# Tuning a nanobody against the Preu3 carrier domain

Our target is the carrier domain of Preu3, a non-reducing polyketide synthase from Preussia isomera.

Target sequence: VDYLAQVKALLHKVSDVPIDTIQKDSTLDDLGIDSLMVMEVQTEVHSEFQLTIPNKDWATLETPGKLAEYLAKTL

Starting nanobody: QVQLQESGGGLVEAGGSLRLSCLGSGLISILSKLGWFRQAPGKEREFVASIRWESGSTNYADSVKGRFTISRDNAKNTVYLQMSSLKPEDTAVYYCAGGGRGVPLVWGQGTQVTVSS

The predicted pose of the binder on its target:
Amino acid sequence: VDYLAQVKALLHKVSDVPIDTIQKDSTLDDLGIDSLMVMEVQTEVHSEFQLTIPNKDWATLETPGKLAEYLAKTL
Amino acid sequence: QVQLQESGGGLVEAGGSLRLSCLGSGLISILSKLGWFRQAPGKEREFVASIRWESGSTNYADSVKGRFTISRDNAKNTVYLQMSSLKPEDTAVYYCAGGGRGVPLVWGQGTQVTVSS
Repeated sequence: VDYLAQVKALLHKVSDVPIDTIQKDSTLDDLGIDSLMVMEVQTEVHSEFQLTIPNKDWATLETPGKLAEYLAKTL
Repeated sequence: QVQLQESGGGLVEAGGSLRLSCLGSGLISILSKLGWFRQAPGKEREFVASIRWESGSTNYADSVKGRFTISRDNAKNTVYLQMSSLKPEDTAVYYCAGGGRGVPLVWGQGTQVTVSS
């Protein structure tokens, strides 16, 4: 499963940031991902993967690459 | 500083419709996006729909696409969720939320929606 592609699609869905500008190492803050958009991402990850990421872990997932890597390790 | 208050919940038969309202008060201008989330008993809170303040761009959870519509009325500082073709699975407490860059997430108190079969 290509989790990075799925993460980019989700980030595009919640933020309208063009997929082609979302890089593996882009920070969510640099992409303009605000507090509500982060919550949207968290709840969509739960719905899609039946996974609730603890707030402690969530704080370390500041890029699409890190979130994709977390999903790959956990699922 | 910013408060959100939901209204419009209630009991409705399956197949029916209901419109929720979320009234913003205080310094609303700091919010860039508002949305609706819901939580059924024993389940995690899930995303329902959101709308960007500036562009009017909307986003919907797959489970509600085609049945729910989010909209806003700038003059009234209000966001609406029009729910149609309601199913028992839509039964939950519905929460309004708002956020922005550098703005902590703001939640309303919730409004109960119960869909009977």

Every structure and binding effect we discuss is computed, not measured.

## 1. L105N

We begin in the binder's CDR3, where L105 rests against target S35, L36 and M39. Variant L105N shows a predicted gain in affinity and becomes our working design.

Asparagine hydrogen-bonds to target D34 and S35 while still touching L36, so a polar group seems to suit this spot. The pose also shifts, which may contribute. Binder E44 gains a hydrogen bond to target N55, and binder R45 meets M39, while binder S32 loses target D34 and binder K33 leaves L36 and M37.

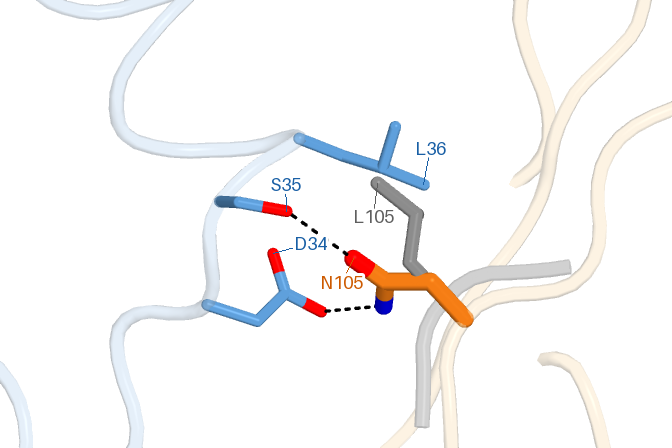
L105N with the old binder overlaid on the new pose, showing the old side chain in gray, the new one in orange and target D34, S35 and L36 in blue. These views use one predicted model apiece and draw its polar contacts as dashes; the text counts only contacts that most of the models share.

## 2. R52D

Now to CDR2. Binder R52 lies against target D16, forms a salt bridge with it, and hydrogen-bonds to the backbone of K13 and V14. The predicted affinity of R52D comes out far behind the working design.

Those interactions disappear, and aspartate puts a negative charge beside D16. Repulsion probably compounds the loss.

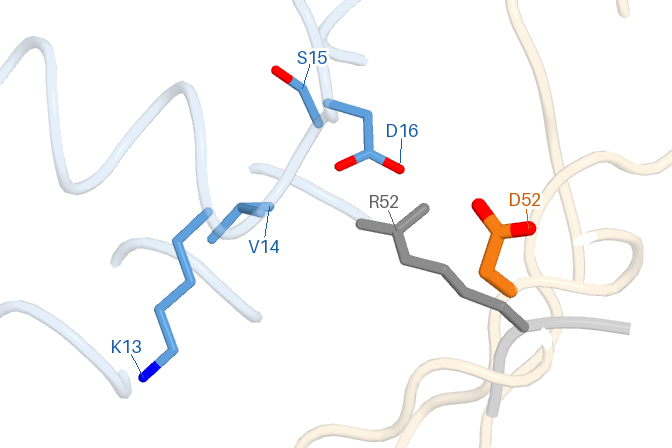
R52D with target K13, V14, S15 and D16.

## 3. R52E

R52E replaces the same arginine, the partner of target D16, with a longer acid. This variant is predicted to bind more loosely, so we keep arginine.

Again, like charges meet. The penalty is smaller than with aspartate, perhaps because glutamate has more freedom to turn its charge away.

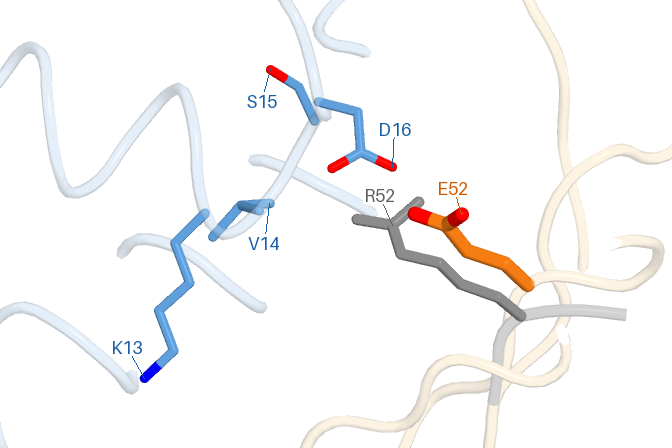
R52E beside target residues K13 through D16.

## 4. R52K

What about R52K, with lysine facing target D16 and the nearby backbone? We see essentially no change in computed affinity, and the working design stands.

Lysine keeps the salt bridge and the hydrogen bond to target K13, losing the one to V14. That bond appears dispensable.

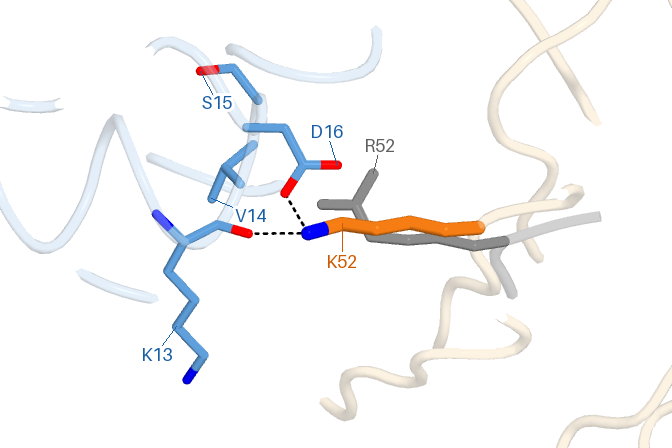
R52K and target K13, V14, S15 and D16.

## 5. G99K

Back in CDR3, binder G99 just grazes target D34 and L36. With G99K, predicted affinity falls far behind, and we keep glycine.

You might expect lysine to pair with D34, but the variant yields no reliable pose to inspect. Possibly there is no room for a side chain, or the loop needs glycine's flexibility.

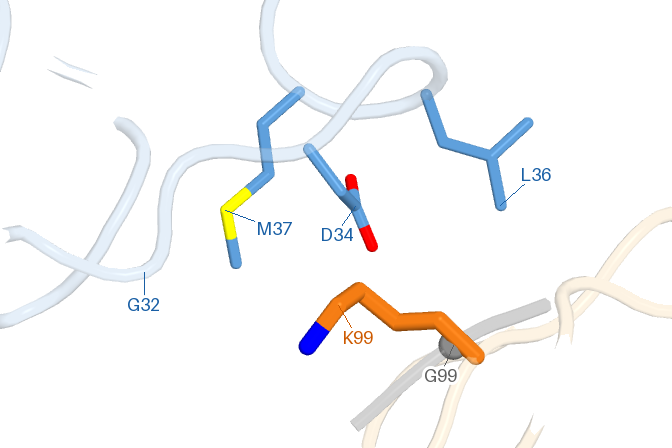
G99K with target G32, D34, L36 and M37.

## 6. G99D

G99D puts the opposite charge on that glycine at the edge of target D34 and L36. The variant is predicted to bind much more loosely and is dropped.

Aspartate presses against both residues, bringing its charge close to D34. Repulsion may hurt, but since lysine also fares badly, losing glycine is the likelier common cause.

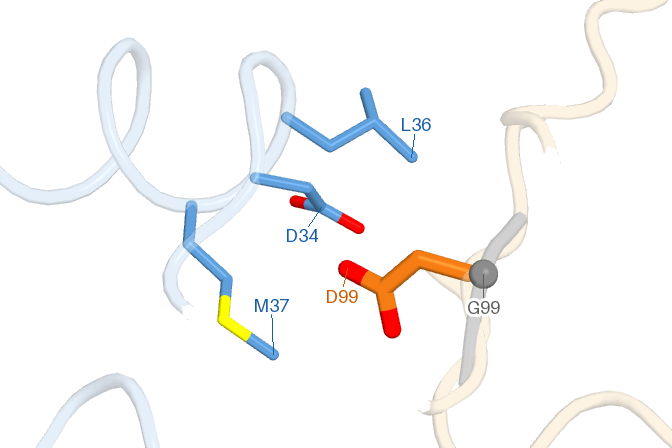
G99D among target D34, L36 and M37.

## 7. N59G/A97D

Binder N59, in CDR2, hydrogen-bonds to target E40 and E44, while binder A97, in CDR3, sits against target L36. Variant N59G/A97D shows a large predicted loss in affinity, and we keep neither mutation.

No trustworthy pose emerges. Removing a hydrogen-bonding side chain could be costly, as could placing a charge against leucine, and we cannot separate the two.

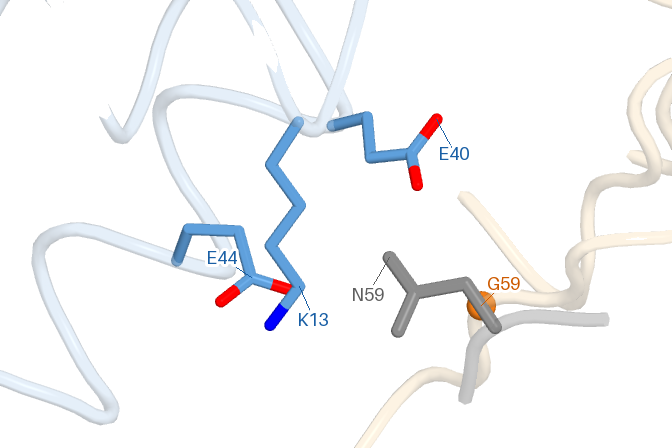
N59G with target K13, E40 and E44.

## 8. G98S/G100D

Next come two CDR3 glycines: binder G98 brushes target L36, and G100 brushes target D34. The computed affinity of G98S/G100D trails far behind, so both glycines stay.

The new side chains only skim the target, serine at L36 and aspartate at D34 and M37, while binder R101 reaches target V17. An acid near D34 is a plausible liability, but either mutation could be responsible.

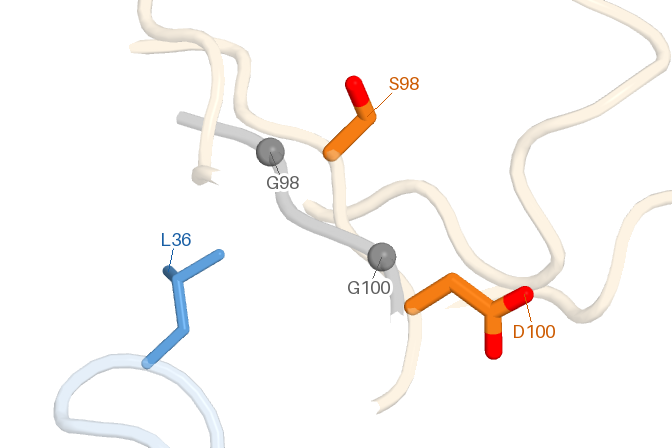
G98S/G100D with target L36.

## 9. S50H

Binder S50, in CDR2, hydrogen-bonds to target E40. With S50H, the nanobody is predicted to bind much more loosely, and serine stays.

Histidine makes a hydrogen bond to E40 too, so the contacts do not explain this. Its ring may simply be too bulky.

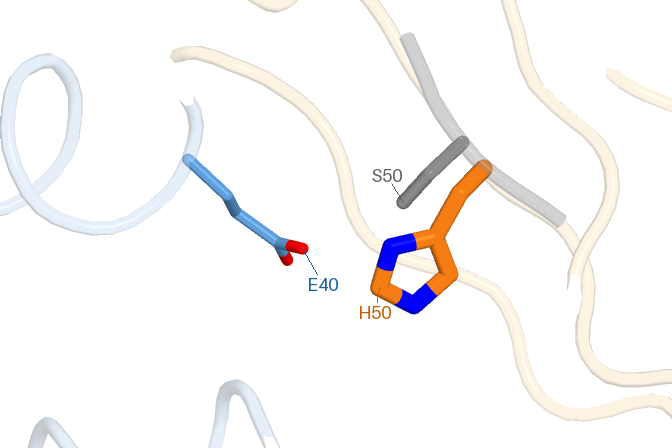
S50H facing target E40.

## 10. G98F

G98F places an aromatic ring where glycine brushes target L36. The prediction is a large loss in affinity, so we set it aside.

Phenylalanine makes no firmer contact with L36, and binder R52 loses its hydrogen bond to the target K13 backbone. Perhaps accommodating the ring disturbs the neighboring loops.

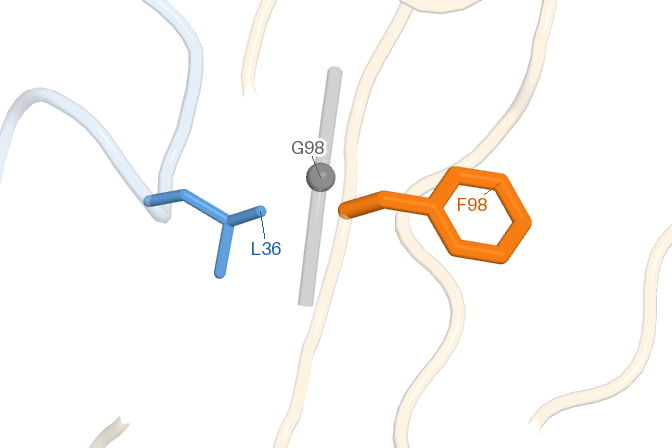
G98F near target L36.

## 11. N59T

N59T changes only the asparagine that links target E40 and E44. Its predicted affinity comes out far behind the working design, which keeps N59.

Threonine touches and hydrogen-bonds to E40 but loses E44. Asparagine's longer reach may be what lets it serve both acids.

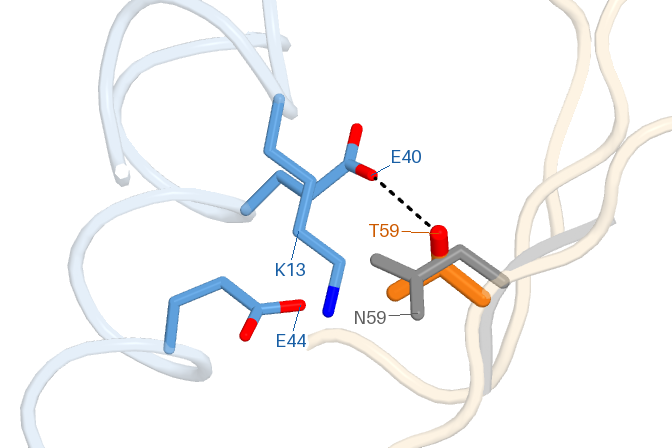
N59T with target K13, E40 and E44.

## 12. G98L

We return to binder G98 and its glancing contact with target L36, this time with G98L. The variant is predicted to bind more tightly and becomes the working design, now L105N/G98L.

Leucine itself hardly touches L36. Nearby, though, the backbone of binder G100 gains a hydrogen bond to target D34, and binder R101 meets target V17. Leucine may be shaping CDR3 in a way that the larger, stiffer phenylalanine cannot.

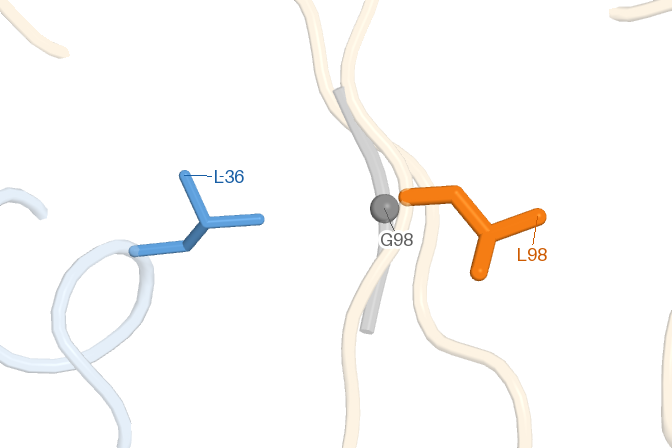
G98L near target L36.

## 13. N59I

N59I puts a hydrophobic side chain where asparagine bonds to target E40 and E44. We get a predicted loss in affinity and retain asparagine.

Isoleucine gives up both acids and leans on target K13 and V14. That packing may partly compensate, since the penalty is smaller than it was for threonine, although the working design has changed in between.

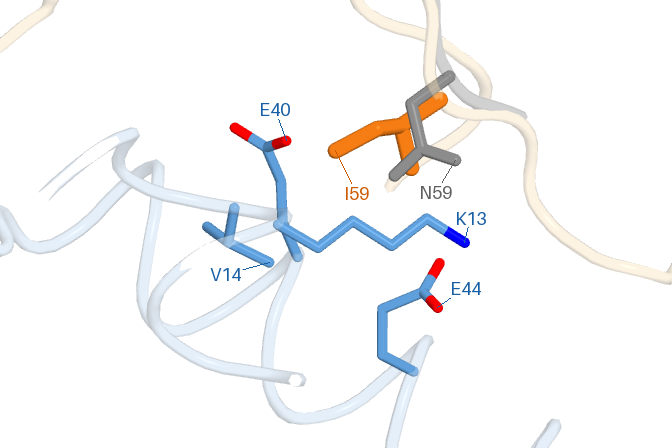
N59I with target K13, V14, E40 and E44.

## 14. R52Y

Binder R52 currently pairs with target D16 and hydrogen-bonds to the V14 backbone. The predicted affinity of R52Y comes out about even, so arginine remains.

Tyrosine lies against D16 and bonds to the backbone of V14 and S15, while binder R101 loses target V17. Apparently a positive charge is optional here if other contacts replace the salt bridge.

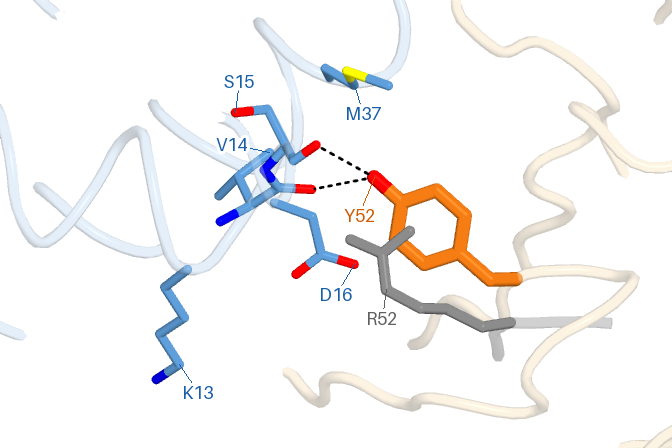
R52Y with target K13 through D16 and M37.

## 15. R52K

We revisit R52K with L98 in place, again replacing the arginine that engages target D16 and V14. It is predicted to bind about as well as the working design, which is unchanged.

Lysine keeps its contact and salt bridge with D16 but makes no backbone hydrogen bond. Once more, those backbone bonds seem to matter little.

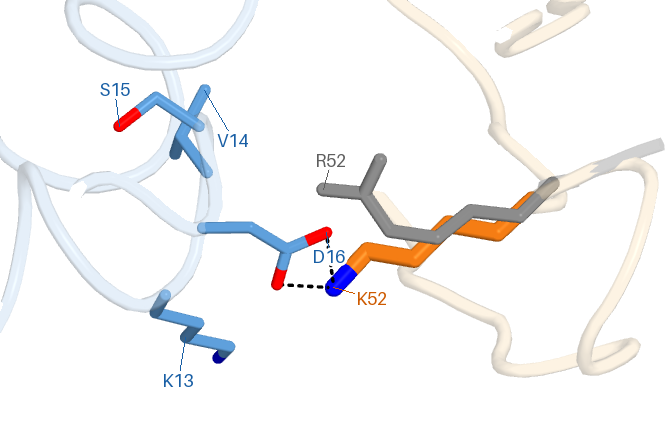
R52K alongside target K13, V14, S15 and D16.

## 16. L34M/L98G

Binder L34, in CDR1, has no lasting contact with the target, and binder L98 only skims target L36. Variant L34M/L98G shows a large predicted loss in affinity, so both leucines stay.

Methionine likewise makes no steady contact, glycine still grazes L36, and binder R101 loses target V17. Undoing G98L plausibly costs something, but L34M could also disturb the nanobody's own packing.

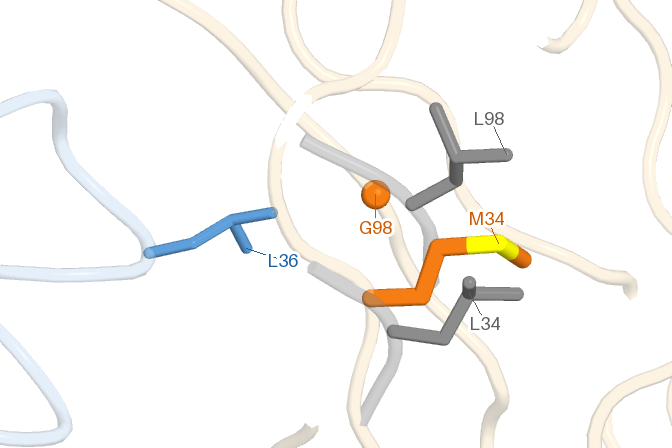
L34M/L98G with target L36.

## 17. G99L

G99L tries an uncharged side chain on the glycine bordering target D34 and L36. Predicted affinity comes out far behind, and we discard it.

Leucine nestles against target L36 and M37, and binder D62 meets target H46. But binder A97 loses L36, and binder R52 loses its V14 bond and its packing against D16. With basic, acidic and hydrophobic replacements all costly, this position probably needs glycine's size or flexibility.

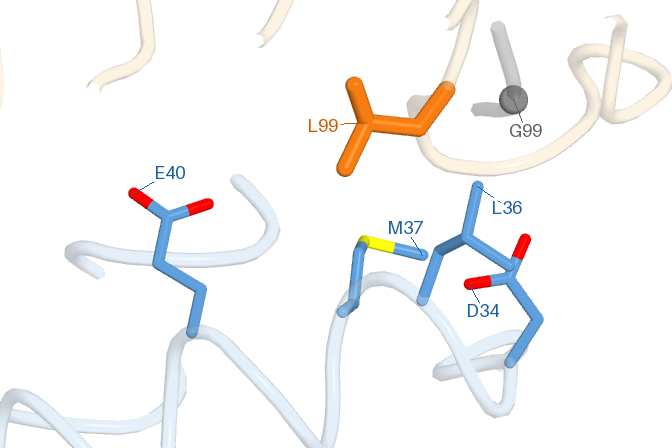
G99L with target D34, L36, M37 and E40.

## 18. K33P

In CDR1, binder K33 forms a salt bridge with target E40 and a hydrogen bond to the V14 backbone. K33P is predicted to bind much more loosely, so lysine stays.

There is no dependable pose. Proline's side chain can make neither interaction, and it also constrains the backbone, so both effects may contribute.

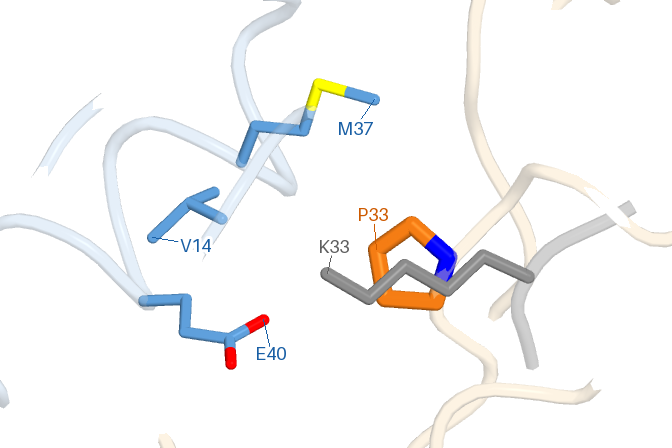
K33P with target V14, M37 and E40.

## 19. R52W/L98I

Here we change both binder R52, which engages target D16 and V14, and binder L98, which skims target L36. Variant R52W/L98I shows a predicted gain in affinity and becomes the working design.

Tryptophan lies across target S15, D16 and M37, without arginine's salt bridge or backbone bond. Isoleucine still only grazes L36, and binder R101 loses target V17. The broad aromatic contact is an appealing explanation, but neither mutation is tested alone.

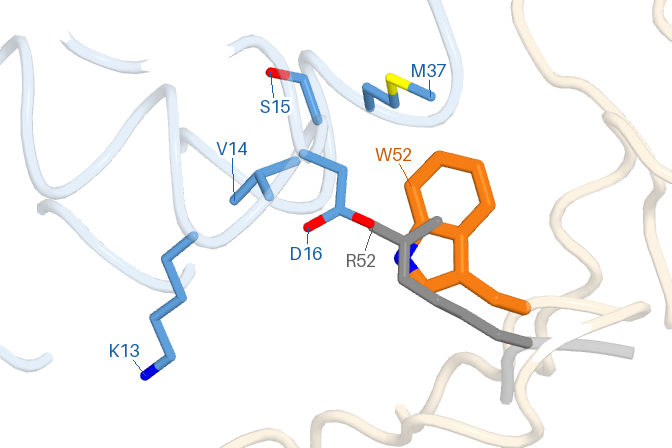
R52W with target K13 through D16 and M37.

## What this target wants

Our best design is R52W/G98I/L105N relative to the start. It has a confidently modelled interface and is predicted to bind far better than the starting nanobody.

Final sequence: QVQLQESGGGLVEAGGSLRLSCLGSGLISILSKLGWFRQAPGKEREFVASIWWESGSTNYADSVKGRFTISRDNAKNTVYLQMSSLKPEDTAVYYCAIGGRGVPNVWGQGTQVTVSS

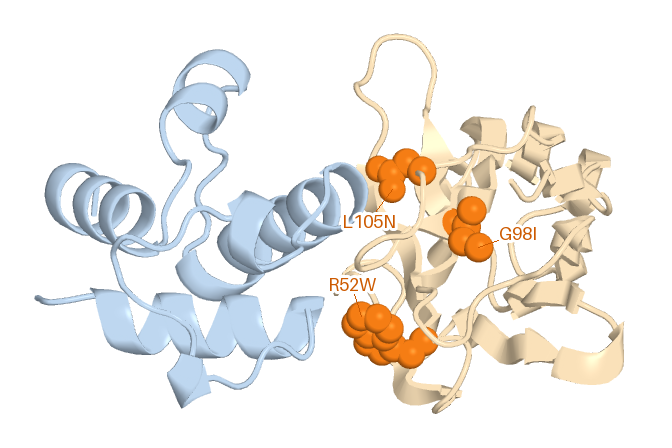
The final complex, with the target in pale blue, the binder in pale orange and side chains that differ from the start as orange spheres.

So what do the predictions favor? First, cover target L36 and M39 with hydrophobic groups, as binder F37, W107 and A97 do, with binder F47 alongside on target E40 and T43. Second, give the target's acids well-fitted partners: lysine at binder position 33 and a small serine at 50 for E40, asparagine at 59 for E40 and E44, and asparagine at 105 for D34 and S35.

At binder position 52, facing target D16, arginine, lysine and tyrosine are comparable, and the best design pairs tryptophan there with isoleucine at 98. Position 98 favors a branched aliphatic side chain, probably for loop shape, and 99 favors glycine.

The predictions argue against acids near target D16 or D34, rings at binder positions 50 and 98, proline at 33, and threonine or isoleucine at 59.